# Redesigning a minibinder for a DUF1330 protein

Our target was a DUF1330 domain-containing protein from Alphaproteobacteria.

Target sequence: MSGNQSINAKIRDLAKAYDQWGAQAPTLAQWRAIVERPAAQPLTLINFFKFRQLAKYSGCLFSSSKGQTGQEAFGQYAAVSMPAMEAAGGRFLHVAPVAGVFVGPAEDWDMVAIGHYPDLAAFYALYENKAYQAAYGHRVAACERQKVLVSG

Starting binder sequence: MSDDKDKRAAKAYAAFVKLLQKEDRDPDEVERLFDEVMEMAKGVRPGPAIASFADFFMDEFRKQ

Here is the predicted structure of the unmutated complex.
């Protein structure tokens, strides 16, 4: 096989790796949009998160009696994802609370995280990382909703 | 830049997050570990991300 796999196979494999997360994972069309970018072109992901008050894990009737907040569950995800991002060759440009909307309709977000990837290989090195994939459930449990914009 | 320093900083951050989850955490221990994480974040490649995430979670802790 040449250095490039079938675009369709790449899309299928990525989508399958995250399909259990439903609306908290990219759609096939959203994966295709990433995979069809020029391989050497940098990309920036602008992530907005709204945290649940209490984390909600799929298939779990109860957390511990102490209850884990959404923000605490997100911390568990970040403990894995932040080192994985750096190991993949990416870096975070900005991580901070969302203070509000300066122009436009009101939007309610808790956190913004902006991650930069020098190329698609770095993006794949993160999203295909098995430890990252295993930790993604904490992000889903943490978030009432999320939005990720691709820029660059 | 040292891969070993990067790993130690990330490990300290993970320990800080884990401490924040304990019901009986000692607030003085939380403050000390937070300060340690912030110091270890200086001059390492993941440092800005570590500092930003740690600060975000510490802010929730200080609310109660």
């Amino acid at each position: 096989m040449s250095g490039n796999q079938s675009i369709n196979a790449k899309i299928r494999d990525l989508a399958k790796a995250y399909d259990q997360w439903g609306a908290q994972a990219p759609t096939l069309a959203q994966w295709r949009a990433i995979v069809e970018r020029p391989a050497a072109q940098p990309l920036t992901l602008i992530n907005f998160f709204k945290f649940r008050q209490l984390a909600k894990y799929s298939g779990c009737l109860f957390s511990s009696s102490k209850g884990q907040t959404g923000q605490e569950a997100f911390g568990q995800y970040a403990a894995v994802s932040m080192p994985a991002m750096e190991a993949a060759g990416g870096r975070f440009l900005h991580v901070a609370p969302v203070a509000g909307v300066f122009v436009g309709p009101a939007e309610d977000w808790d956190m913004v995280a902006i991650g930069h990837y020098p190329d698609l290989a770095a993006f794949y090195a993160l999203y295909e990382n098995k430890a990252y994939q295993a930790a993604y459930g904490h992000r889903v449990a943490a978030c009432e909703r999320q939005k990720v914009l691709v820029s660059g | 830049m040292s891969d070993d320093k990067d790993k130690r900083a990330a490990k300290a951050y993970a320990a800080f997050v884990k401490l924040l989850q304990k019901e009986d955490r000692d607030p003085d221990e939380v403050e000390r570990l937070f300060d340690e994480v912030m110091e270890m974040a200086k001059g390492v490649r993941p440092g800005p991300a570590i500092a930003s995430f740690a600060d975000f979670f510490m802010d929730e802790f200080r609310k109660q």

Every structure and binding outcome here came from prediction rather than measurement.

## Round 1: P46M

P46M, compared with the starting design, was predicted to enhance affinity for the target. The original binder could not be placed reliably, but now M46, in its third helix, lay against the target's M82, P83 and E86. Methionine probably offered more greasy surface and suited the helix better than proline. This became our baseline.

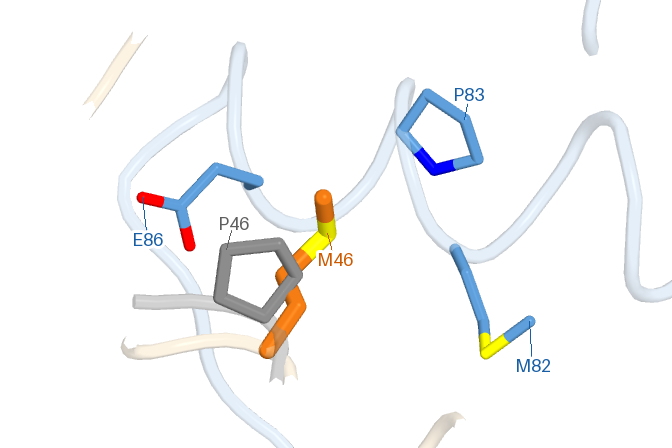
P46M near target M82, P83 and E86, with the old side chain gray, the new one orange and target residues blue. Dashes in these pictures mark polar contacts in a single prediction; the text goes by what most predictions agree on, which may be fewer bonds.

## Round 2: F53H

According to the structural model, F53H sharply decreased binding. From the third helix, F53 had reached into a hydrophobic patch formed by the target's F74, A78, M82, V95 and M111. With histidine, the binder's position became uncertain. Why, when both have rings? Presumably this patch could not satisfy histidine's polar nitrogens. We kept F53.

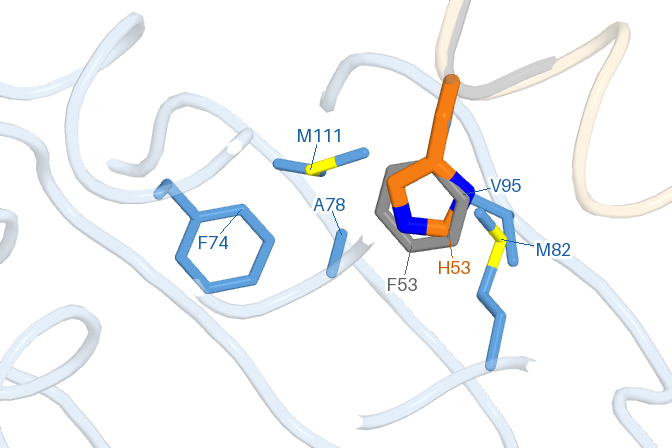
F53H amid target F74, A78, M82, V95 and M111.

## Round 3: F56M

With F56M, the modelled association seemed to hold. One turn further along the helix, F56 had touched the target's F51, Q71, P97 and M111, while methionine retained only F51 and M111. A flexible hydrophobic chain apparently sufficed, but without a gain, the baseline stayed.

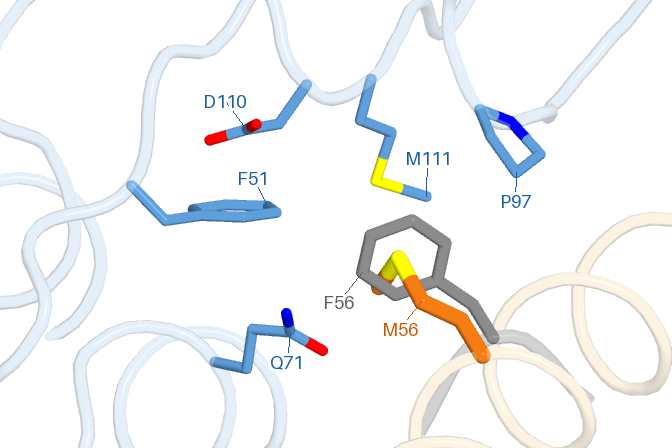
F56M beside target F51, Q71, P97, D110 and M111.

## Round 4: Q21H, R25L, F56A and F57W

With Q21H, R25L, F56A and F57W, the baseline was predicted to remain the better binder by far. The binder's Q21, in the first helix, had hydrogen-bonded to the backbone of target E72, and loop residue R25 had formed a salt bridge with that glutamate. In the third helix, F56 had covered its patch while F57 met the target's Q71, F74 and G75.

The variant had no dependable placement. Losing a charge, shrinking one ring and enlarging another could each have hurt, and we discarded the set.

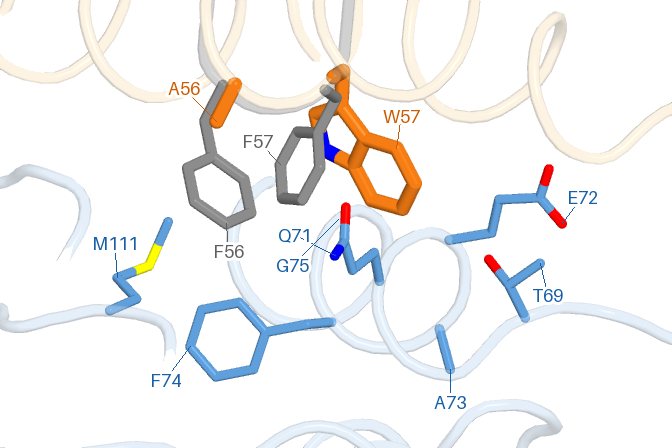
F56A and F57W, laid onto the earlier design's pose, near target Q71, F74, G75 and M111.

## Round 5: E60D

E60D was predicted to preserve affinity. Late in the third helix, the shorter acid still touched target Q71, although it now sat near the like charge of target E72. That seemed to cost little, and the baseline was unchanged.

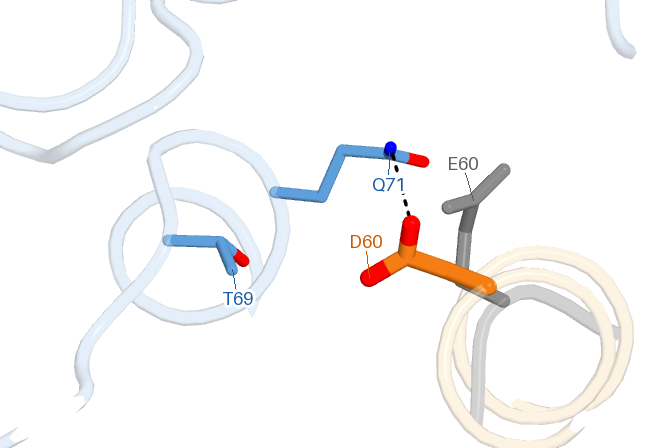
E60D next to target T69 and Q71.

## Round 6: Y13F, Q21L, R25Y and I50W

In the model, Y13F, Q21L, R25Y and I50W together decreased binding and left the pose unresolved. The binder's Y13, in the first helix, had rested on target A78, A79 and M82, and I50, in the third, on M82. The new side chains at 21 and 25 could not reproduce the old polar links to target E72, and tryptophan may have crowded M82. We could not separate these effects, and took none of the substitutions forward.

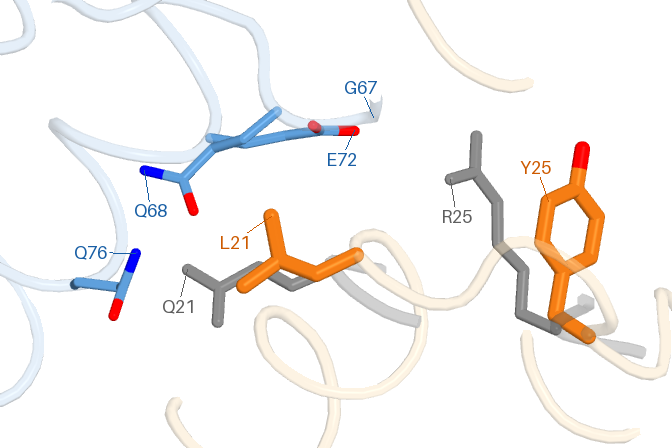
Q21L and R25Y near target G67, Q68, E72 and Q76.

## Round 7: M46R, A49L, F56L and F57S

With M46R, A49L, F56L and F57S, the computed association deteriorated badly, and no trustworthy complex emerged. All lay along the third helix. Arginine put a charge where M46 had met target M82 and P83, leucine added bulk where A49 had met target F92, and the rings at 56 and 57 disappeared. Together they probably spoiled the hydrophobic fit, so the baseline stood.

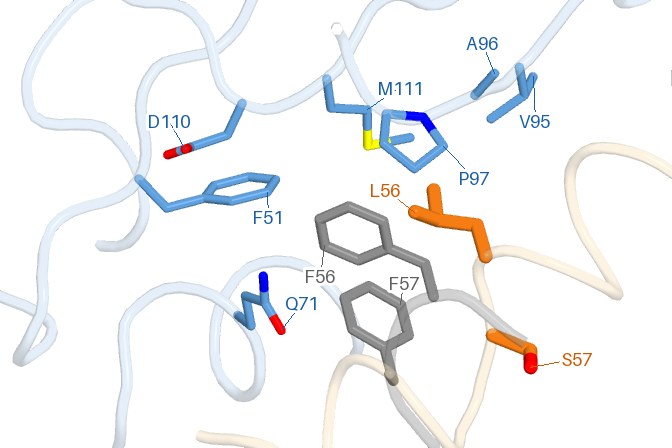
F56L and F57S near target F51, Q71, P97 and M111.

## Round 8: R45Y

R45Y left the baseline as the better predicted binder. From the loop before the third helix, R45 had leaned on target E86 and formed a salt bridge with it. Tyrosine had no charge to offer, which may explain why the pose became uncertain. We retained arginine.

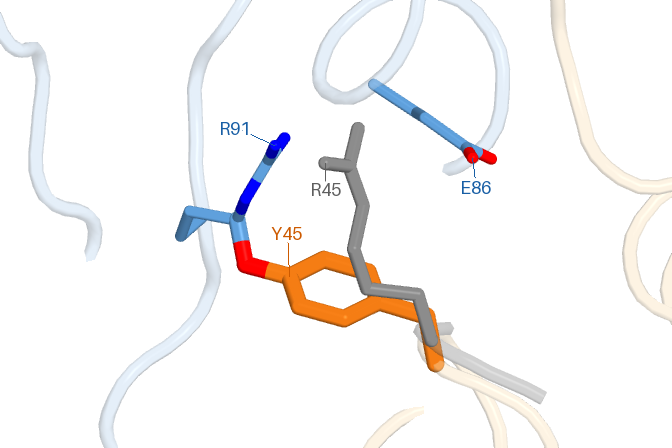
R45Y beside target E86 and R91.

## Round 9: A10H

A10H was predicted to enhance affinity greatly. In the first helix, alanine had only grazed target P83. Histidine lay against both M82 and P83 and hydrogen-bonded to E86. Elsewhere, the binder's Y13 gained a hydrogen bond to the backbone of target G75, and M46 traded target M82 for M85 and F92.

Notice the contrast with position 53: here histidine found a polar partner as well as a surface to cover, which probably explained the gain. This was our new baseline.

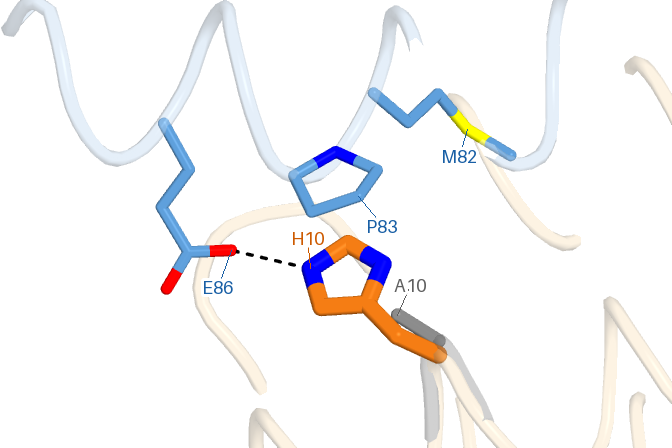
A10H beside target M82, P83 and E86.

## Round 10: Y13Q, L20R, R45K and A49V

According to the model, Y13Q, L20R, R45K and A49V strongly decreased binding, with no reliable pose surviving. Glutamine removed the ring lying across target A78, A79 and M82, while arginine replaced a first-helix leucine that had merely brushed target E72. Lysine kept the charge that had paired with target E86, and valine added a branch facing target F92. Losing the ring was a plausible cause, but it was not isolated. We dropped the set.

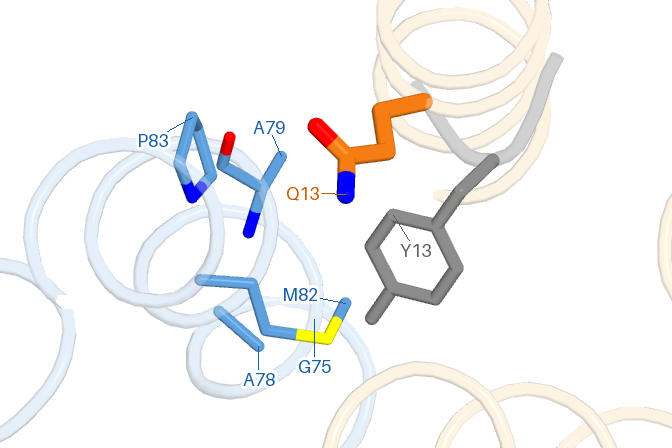
Y13Q, laid onto the earlier design's pose, near target G75, A78, A79, M82 and P83.

## Round 11: F53I

With F53I, the predicted association deteriorated. Isoleucine held on to target M82 and V95 but lost F74, A78 and M111. The binder's D6 and Q21 picked up contacts with target E86 and E72, respectively, yet in this baseline those apparently could not offset the thinner packing. F53 stayed.

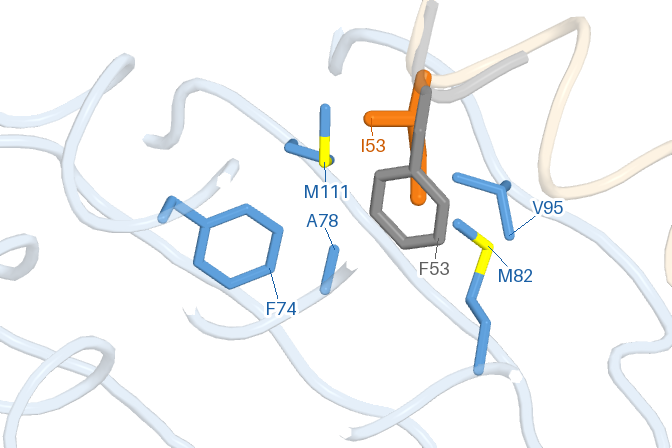
F53I amid target F74, A78, M82, V95 and M111.

## Round 12: F53L

With F53L, the baseline was matched as a predicted binder. Leucine gave up target A78 but reached F74, M82, V95 and M111, while the binder's F56 lost touch with target D110. So a ring seemed dispensable, given a suitably shaped hydrophobic replacement. With nothing gained, we kept phenylalanine.

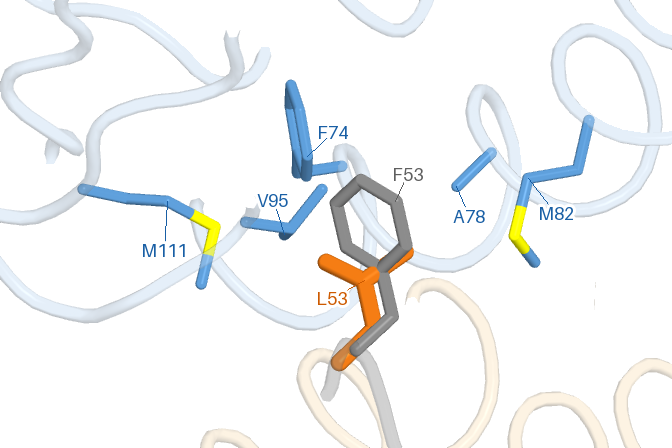
F53L amid target F74, A78, M82, V95 and M111.

## Round 13: D6R, Y13F, F57M and E60D

D6R, Y13F, F57M and E60D together were predicted to enhance affinity. In the first helix, R6 rested against target E86, where aspartate had brought a like charge. F13 preserved the packing on target A78, A79 and M82, though without tyrosine's hydrogen bond. In the third helix, M57 retained only target G75, and D60 added a hydrogen bond to target T69 despite lying near E72.

Around them, the binder's V17 gained target Q76 and M46 regained M82. Q21 lost its bond to the target's E72 backbone, and R45 left target E86 to sit near the positive R91. Relieving repulsion at position 6 was an appealing explanation, but no variant tested it alone. The whole set entered the baseline.

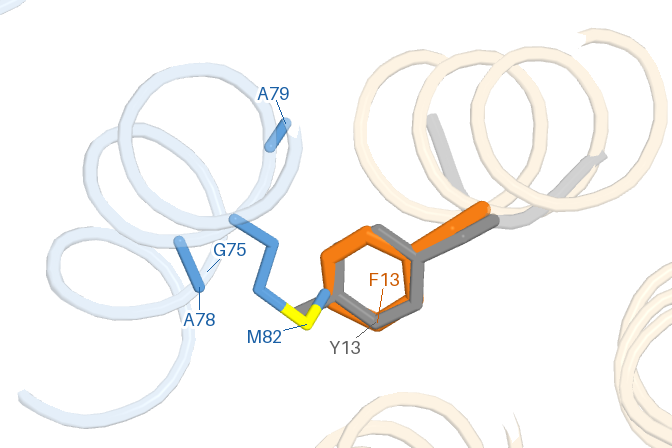
Y13F beside target G75, A78, A79 and M82.

## Round 14: F53I

This time, according to the model, F53I left binding essentially unaffected. Isoleucine touched target A78, M82 and V95, but lost F74, F92 and M111. The contacts did not explain why this was now tolerated; perhaps the revised interface relied less on that position. F53 again remained.

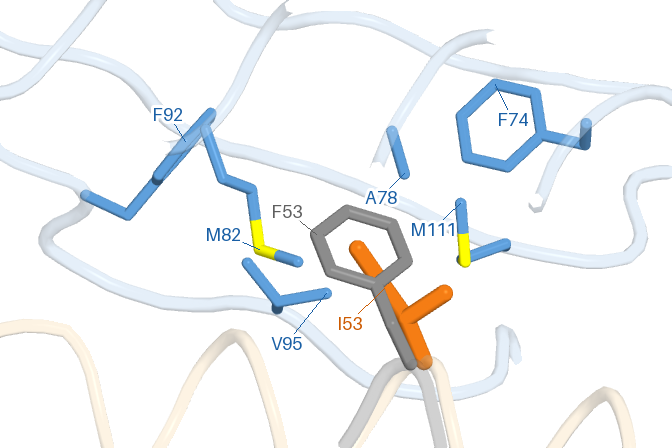
F53I amid target F74, A78, M82, F92, V95 and M111.

## Round 15: Q21N

With Q21N, the computed association seemed to hold. Glutamine had hydrogen-bonded to target Q76. Asparagine still touched Q76 but bonded instead to the target's Q68 and E72 backbone. Either amide could apparently find partners on this polar edge, and we kept Q21.

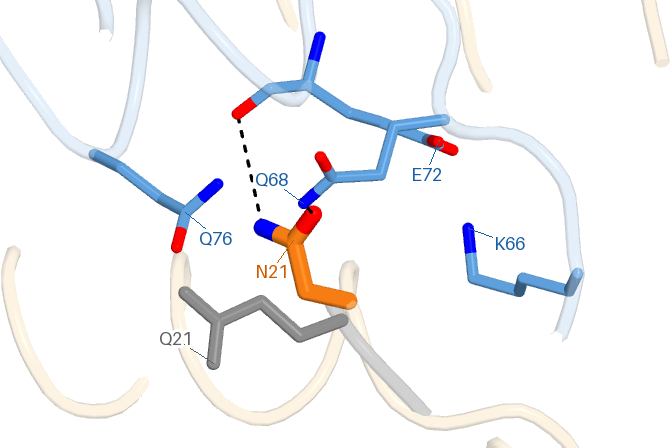
Q21N near target K66, Q68, E72 and Q76.

## Round 16: R45H, F56Y, M57E and Q64R

Against R45H, F56Y, M57E and Q64R, the baseline remained much the better predicted binder. Yet look at the contacts. H45 rested on target R91 without arginine's repulsion, Y56 formed hydrogen bonds with target Q71 and the D110 backbone, and E57 bonded to the target's G75 backbone. At the binder's tip, R64 turned a hydrogen bond with target E72 into a salt bridge.

Some packing was lost, including binder V17 on target Q76, F53 on F92 and D60 on T69, but that hardly explained so large a drop. Burying polar groups at 56 and 57 may have been costly. We rejected the set.

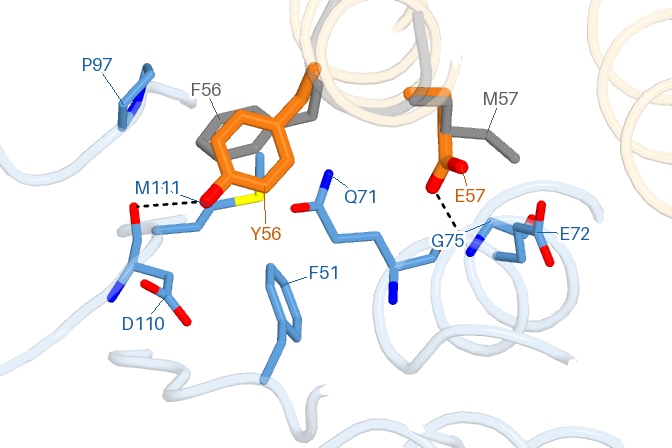
F56Y and M57E near target Q71, G75, D110 and M111.

## What the predictions favored

The best design came from round 13 and carried D6R, A10H, Y13F, P46M, F57M and E60D. It had a confidently modelled interface and was predicted to bind far better than the start.

Final binder sequence: MSDDKRKRAHKAFAAFVKLLQKEDRDPDEVERLFDEVMEMAKGVRMGPAIASFADFMMDDFRKQ

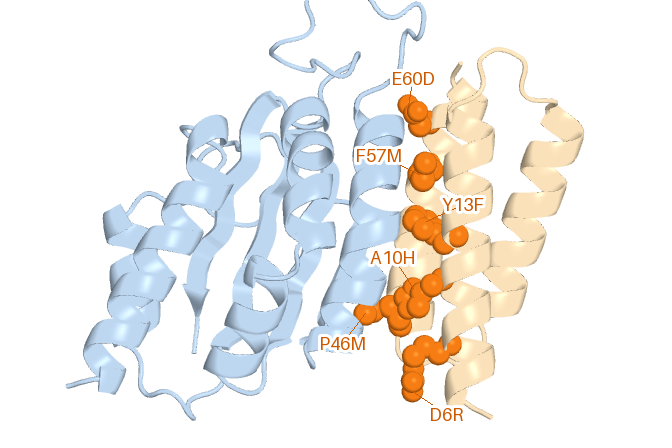
The final complex, with the target pale blue, the binder pale orange and side chains that differ from the start as orange spheres.

So what did this target want? The predictions favored a hydrophobic center, with the binder's F13, M46, A49, I50, F53 and F56 covering the region around target A78, M82, F92, V95 and M111. Position 53 accepted phenylalanine or leucine, and isoleucine only in one setting. Position 56 accepted phenylalanine or methionine.

Around that center, they favored polar groups with partners. The clearest case was the binder's H10, which combined packing with a hydrogen bond to target E86. The best design also placed R6 by that glutamate, R25 against target E72 and an amide at 21 by target Q76.

They argued against proline at 46, histidine at 53 and, at least while position 45 paired with target E86, tyrosine there. More tentatively, since these came in groups, they discouraged very small or polar residues at 56 and 57 and losing the ring at 13. Extra hydrogen bonds alone did not guarantee better predicted binding.